User: The target is L-rhamnose mutarotase from Paenibacillus.

Target sequence: MITMKLRVATLHPDKIDEYERLHNEIPEMNIKHIREAGYAKLQIFRQGLQLMMYLEWDSTTEIPDRFVDEEVEAAWHRLTEPCFSRTWEEVPMIFSLDQPRINGYVVF

Starting nanobody: EVQLVESGGGVVQPGGSLRLSCVASRILSRRSWMAWYRQTPGNQRDWLATIYGKGKTDYADSVKGRFTVSRDNAKNTVYLQMNSLRPEDTALYYCRDVRDNYWGQGTLVTVSS

Predicted structure:
Amino acid sequence: MITMKLRVATLHPDKIDEYERLHNEIPEMNIKHIREAGYAKLQIFRQGLQLMMYLEWDSTTEIPDRFVDEEVEAAWHRLTEPCFSRTWEEVPMIFSLDQPRINGYVVF
Amino acid sequence: EVQLVESGGGVVQPGGSLRLSCVASRILSRRSWMAWYRQTPGNQRDWLATIYGKGKTDYADSVKGRFTVSRDNAKNTVYLQMNSLRPEDTALYYCRDVRDNYWGQGTLVTVSS
């Protein structure tokens, strides 16, 4: 099952270049952790100080007993968290074209 | 979905101590990272401390040496021990499940003479 999510965050003005540089150099282990957690897609967009992260979580690709290198994750968190003036918040979805309908009514 | 409930806030004099608790609705594991933030009126949430699944901790400079984060996975609970409290520590304190990005609703700490 695919779950789509959107998160938003706000950067400190002097951290724009640093934040983008960090993601140009993101370690392969962090990417592996993301994929094994079930995220088939993760994109981060920026407009001014606003960040927008789009995620697709695929329950069939999550590895429940996956290895997570906590030192690698802690290092990443230590580098990225200070960049935010407002850290990630969930944004509710109000419409999905992919939601099945019968005679104009949503079917679950 | 994970529910997080903070408690332990209250009114304390400068120099005092408080211990905050955050109870999670699901079992905390070695893959759960839990963090504390605080927010003053008119400002955004500031990161304070993180405890990782195996117990490693990190702190913001503003609280290092005064605050200690800990966890008890058997109780699905994360704690924030706050010592040597100052009036500028007055805030609404939140816990967060960092990896899955769930937030609690907060507990108020007031430090006043």

Advisor: All structures and binding effects here come from computation, not measurement.

User: The first candidate is W33Y/N101G, in the binder's CDR1 and CDR3, numbering sequentially along each chain. The starting design has no reliable pose, so the original contacts are unknown. Before I order it, does it hurt binding?

Advisor: No, it is predicted to be essentially neutral. The pose remains uncertain, and the starting design stays.

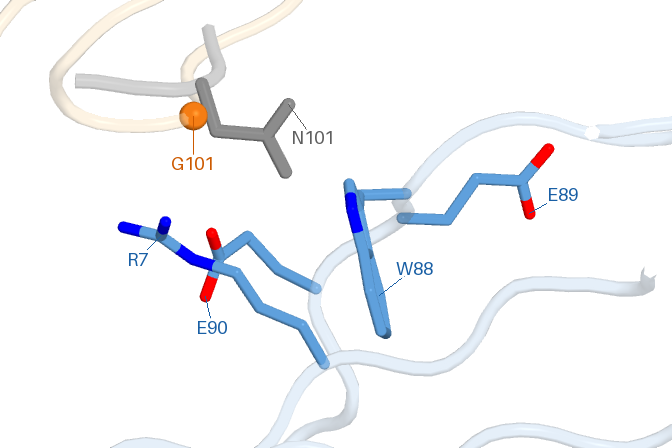
N101G near target R7, W88, E89 and E90, with the old side chain gray, the new one orange and target residues blue. In every panel, a dashed line is a polar contact in that particular model; the discussion ignores those that don't recur across predictions.

User: What is your verdict on R96F/R99K, both in CDR3: a help, a hindrance or neither?

Advisor: A predicted hindrance. With paired mutations and no dependable pose, neither can be blamed individually.

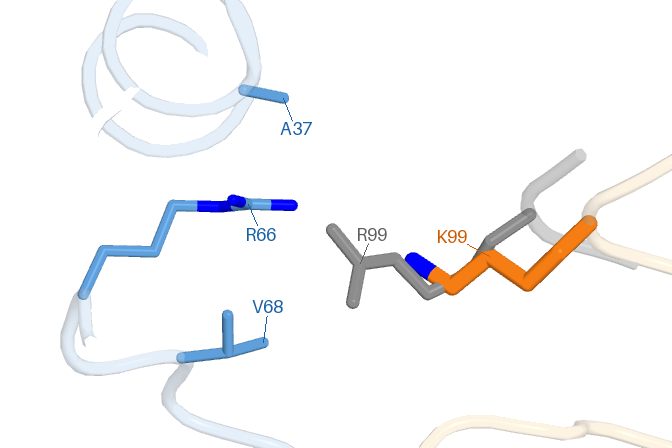
R99K with target A37, R66 and V68.

User: Does binding get worse or better with W33I/N101D?

Advisor: Most likely neither. The model still cannot place the binder with confidence.

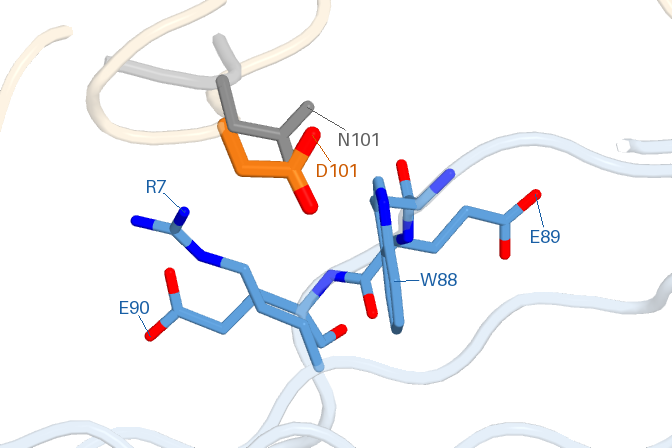
N101D with target R7, W88, E89 and E90.

User: Say whether R96Y alone hurts or helps.

Advisor: It is predicted to hurt. No trustworthy contacts explain this, but both candidates that replace this arginine with an aromatic ring fare worse.

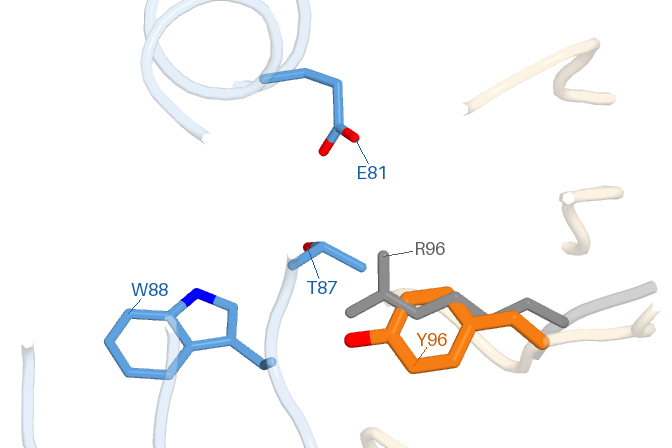
R96Y with target E81, T87 and W88.

User: Before I order R30K, in CDR1, does it hurt binding?

Advisor: No, it is computed to be about neutral. The positive charge remains and the pose is still unresolved, so the starting design stays.

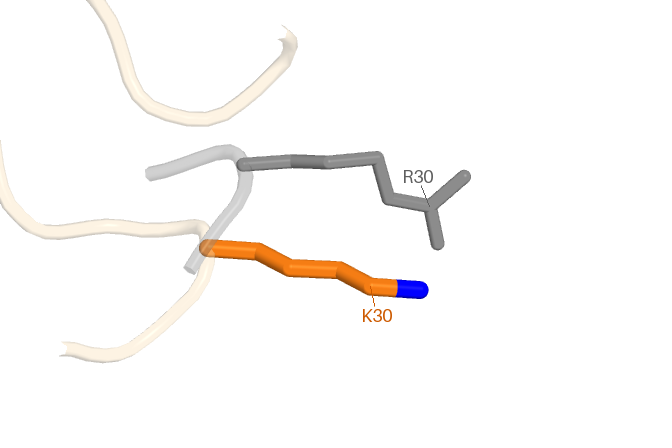
R30K, with no target residue close enough to draw.

User: Your verdict on K56R/R99Q, in CDR2 and CDR3, where the old contacts are also unknown?

Advisor: A predicted help, and this becomes the best design so far. A pose emerges: binder R56 lies against target E70 and A74 and forms a salt bridge with E71, while the backbone of binder Q99 hydrogen-bonds to target Y39. Arginine plausibly suits that acidic helix, but the mutations come together, so credit cannot be assigned.

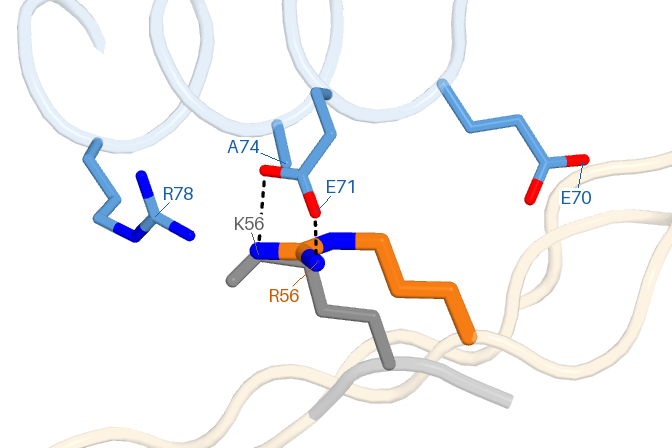
K56R with target E70, E71, A74 and R78.

User: Binder Y52, in CDR2, now rests against target E70 and A74. Is binding worse or better with Y52H?

Advisor: Much worse, the prediction says, and the pose becomes unreliable again. The smaller, more polar ring probably covers the helix less well.

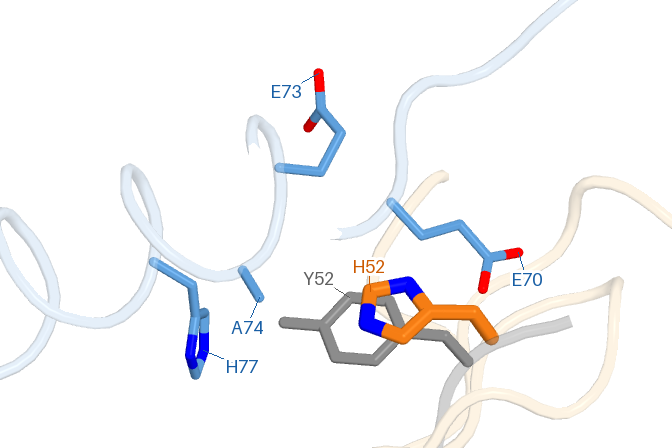
Y52H with target E70, E73, A74 and H77.

User: Binder D58, in CDR2, lies against target R78 and forms a salt bridge with it. Say whether D58N hurts or helps.

Advisor: It helps greatly in the prediction and is carried forward. N58 gives up the salt bridge but touches target A74 and R78 and hydrogen-bonds to the A74 backbone. Binder W33 gains contacts with target E70 and H77, and binder N43 with target R86, though binder N101 leaves target W88. A neutral amide, able to donate a hydrogen bond, may suit this glutamate-rich helix better than another negative charge.

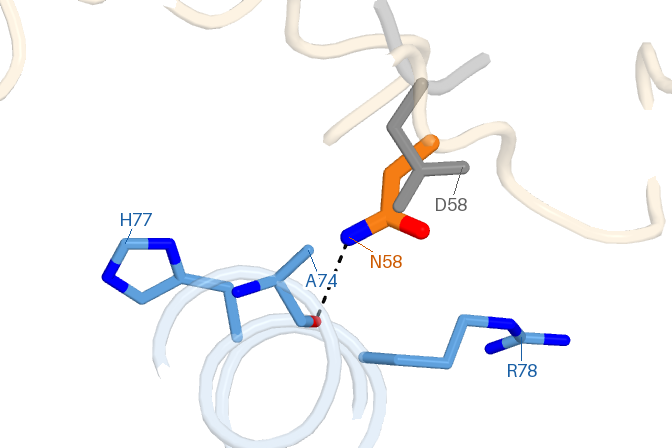
D58N with target A74, H77 and R78.

User: Binder K54, in CDR2, touches target E70 and hydrogen-bonds to it through the backbone. Before I order K54H, does it hurt?

Advisor: Yes, predicted binding suffers badly. H54 keeps those contacts, while binder N43 loses its hydrogen bonds to target R86. Losing a positive charge beside E70 may matter, but the local contacts do not explain the drop.

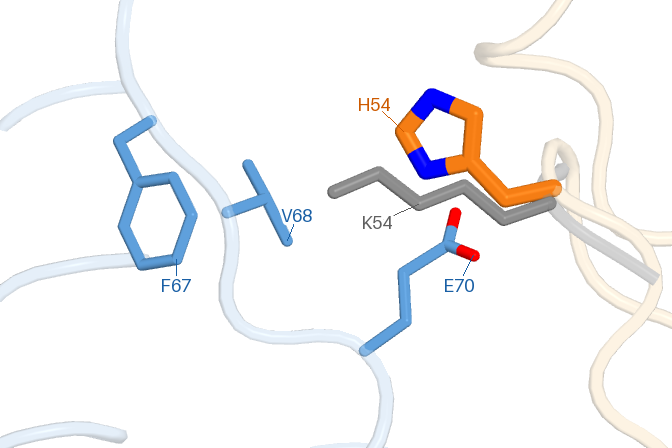
K54H with target F67, V68 and E70.

User: Binder D100, in CDR3, only grazes target R7 and E90. Your verdict on D100E?

Advisor: Neither help nor hindrance, as modelled. E100 stays just as peripheral, which probably makes its extra length unimportant, although binder N58 loses its packing against target A74. D100 stays.

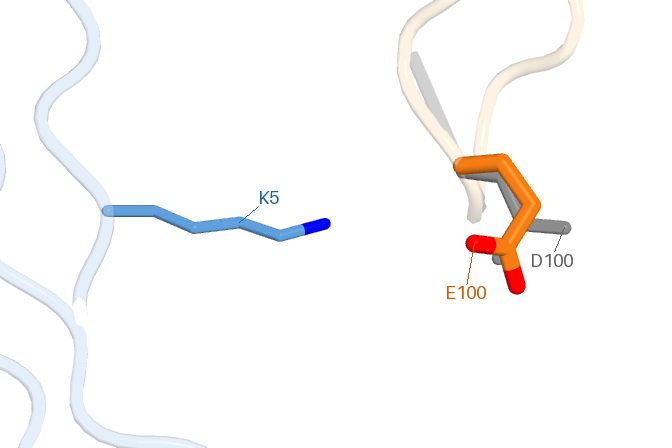
D100E with target K5.

User: Binder R30 hardly reaches target E70. Is binding worse or better with R30S?

Advisor: Better, by the prediction, making this the best design so far. S30 also makes little contact, while the binder's framework R45 gains a salt bridge with target E89. Since lysine made no difference earlier, shedding a long, charged side chain may help indirectly, but the local contacts offer no explanation.

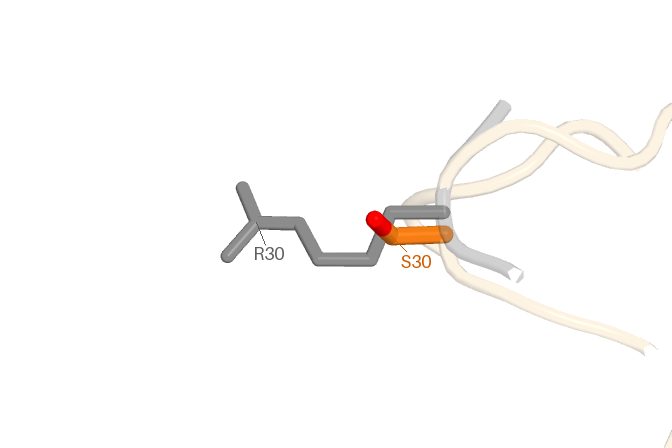
R30S, with no target residue near enough to show.

User: Binder W33 lies across target V68, E70, E73 and H77 and hydrogen-bonds to E70. Say whether W33K hurts or helps.

Advisor: It is predicted to hurt severely, leaving no reliable pose. Despite the nearby glutamates, a flexible positive chain apparently cannot replace the broad ring. The neutral results here earlier came from designs that had no settled pose to lose.

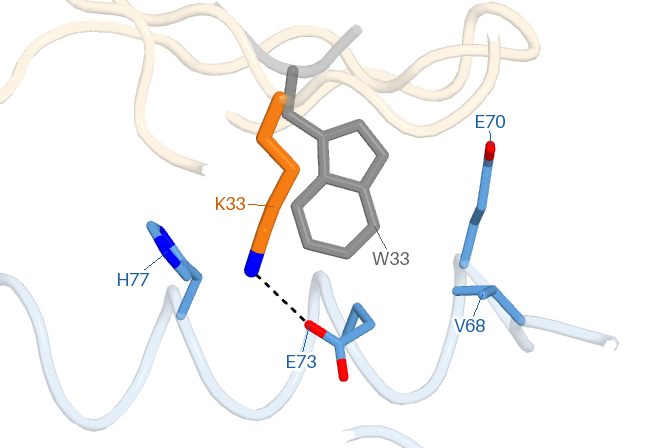
W33K with target V68, E70, E73 and H77.

User: Binder R96 forms a salt bridge with target E81. Before I order R96M, does it hurt?

Advisor: Yes, computed binding suffers. M96 merely brushes target T87. Binder Y37 loses its packing against target E81, and binder N101 and W103 lose hydrogen bonds to target E90 and W88. Methionine is long but uncharged, which suggests the charge matters.

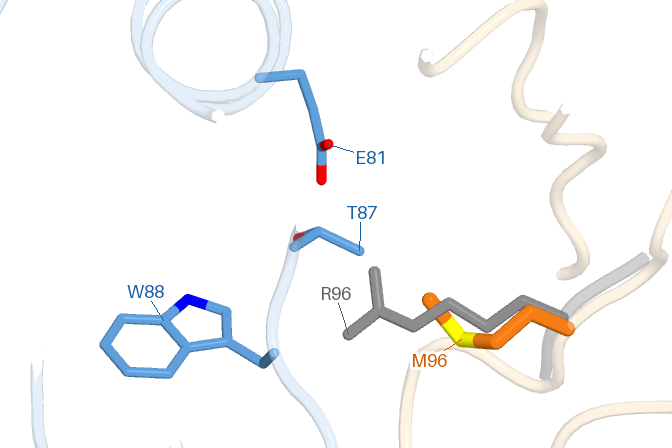
R96M with target E81, T87 and W88.

User: Binder Q99 now only skims target R7, while binder N101 touches R7 and E90 and hydrogen-bonds to E90. Your verdict on Q99I/N101H?

Advisor: A hindrance in the model. I99 makes no lasting contact, and H101 still touches both residues but hydrogen-bonds to R7 instead. Binder Y37 again loses packing, and W103 its hydrogen bond. Losing the bond to E90 may contribute, though this pair cannot establish that.

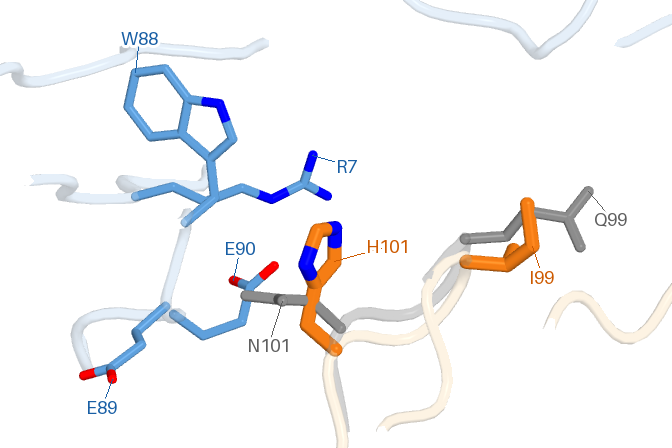
Q99I/N101H with target R7, W88, E89 and E90.

User: Binder W33 covers target V68, E70, E73 and H77, and binder N101 meets target R7 and E90. Is binding worse or better with W33Y/N101G on the best design so far?

Advisor: Far worse, according to the prediction. Y33 retains only H77, G101 has no stable contact, and binder N43 loses its hydrogen bonds to target R86. Either smaller residue could be responsible. The same pair was neutral at the start, probably because a mutation's cost depends on the interface already formed.

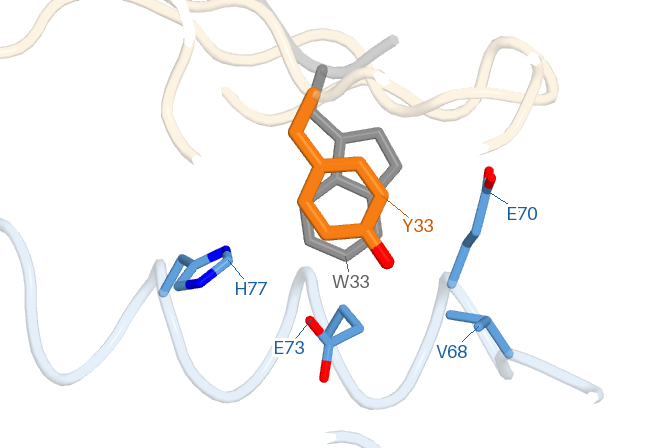
W33Y with target V68, E70, E73 and H77.

User: Binder R31, in CDR1, hydrogen-bonds to the backbone of target P64 but sits near the like-charged target R66. Say whether R31N hurts or helps.

Advisor: It hurts predicted binding. N31 keeps the hydrogen bond and removes the charge repulsion, yet binder W33 loses its hold on target E70. Arginine may help position the loop.

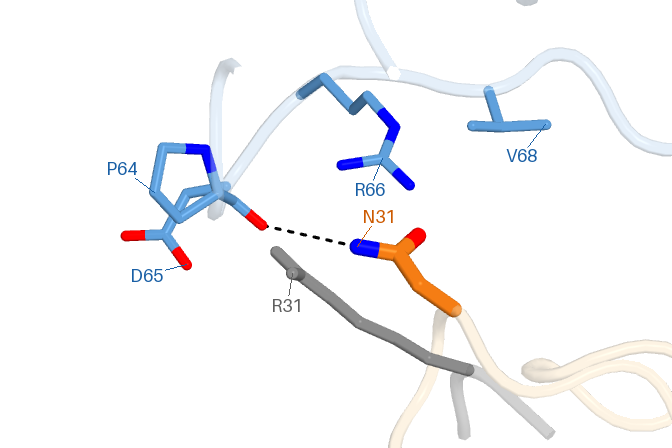
R31N with target P64, D65, R66 and V68.

User: Binder Y52 now rests on target E70, A74 and H77 and hydrogen-bonds to H77. Before I order Y52W, does it hurt?

Advisor: Yes, modelled binding suffers. W52 additionally reaches target E73 but lacks the bond to H77, and binder W33 loses target V68 and E70. The larger ring may crowd W33. With histidine also faring worse, tyrosine seems to offer a suitable size and a useful hydroxyl.

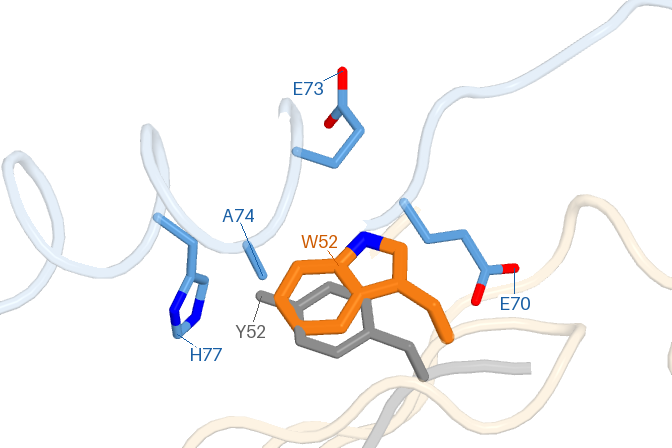
Y52W with target E70, E73, A74 and H77.

User: Back to binder R96 and its salt bridge with target E81. Your verdict on R96H?

Advisor: A major predicted hindrance. H96 holds no consistent contact, and binder W33, Y37 and W103 each lose an interaction. Histidine is shorter and mostly neutral, so, like the other replacements here, it probably cannot supply the charge E81 favors.

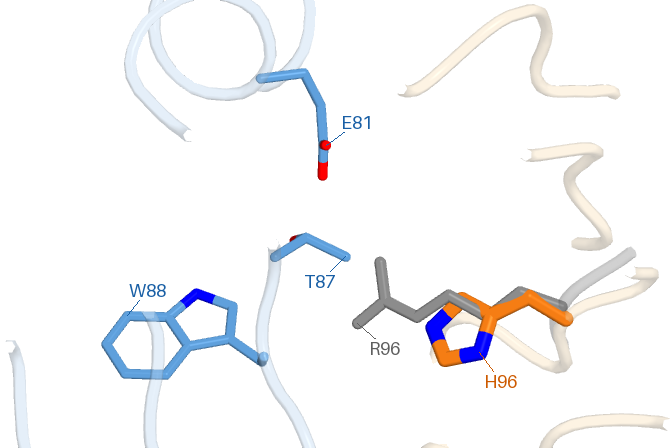
R96H with target E81, T87 and W88.

User: Binder N101 touches target R7 and hydrogen-bonds to target E90. Is binding worse or better with N101Q?

Advisor: Worse, most likely. Q101 keeps R7 but loses E90, while binder Y37 loses packing against target E81 and binder W103 its bond to the target's W88 backbone. One extra carbon seems to misplace the amide.

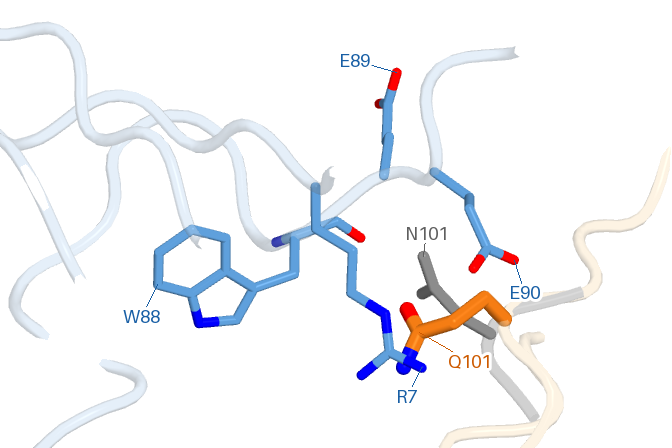
N101Q with target R7, W88, E89 and E90.

User: Which design is best overall, and what does this target want?

Advisor: The best carries R30S/K56R/D58N/R99Q. It is predicted to bind far better than the start, with a confidently modelled interface.

Final sequence: EVQLVESGGGVVQPGGSLRLSCVASRILSSRSWMAWYRQTPGNQRDWLATIYGKGRTNYADSVKGRFTVSRDNAKNTVYLQMNSLRPEDTALYYCRDVQDNYWGQGTLVTVSS

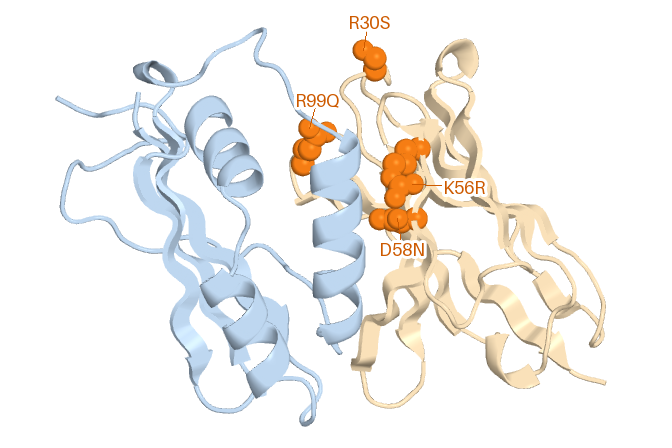
The final complex, with the target pale blue, the binder pale orange and side chains that differ from the start as orange spheres.

Along the target's helical surface from E70 to E81, the predictions favor aromatic rings flanked by positive charges: binder W33 and Y52 over E70 and H77, K54 beside E70, R56 paired with E71, and R96 paired with E81. They favor a neutral amide at binder 58, bonding to the target's A74 backbone, and a short amide at 101, reaching target E90. Arginine is preferred to asparagine at 31 and serine to arginine at 30, while 100 accepts either acid.

The binder's framework also contributes, though no candidate mutates it: Y37 and W47 meet target E81, D61 pairs with target R78, and N43, Q44, R45 and W103 engage the target loop from S85 to E89.

The predictions argue against replacing W33, resizing the ring at 52, removing the charge at 54 or 96, keeping the acid at 58, or lengthening the side chain at 101.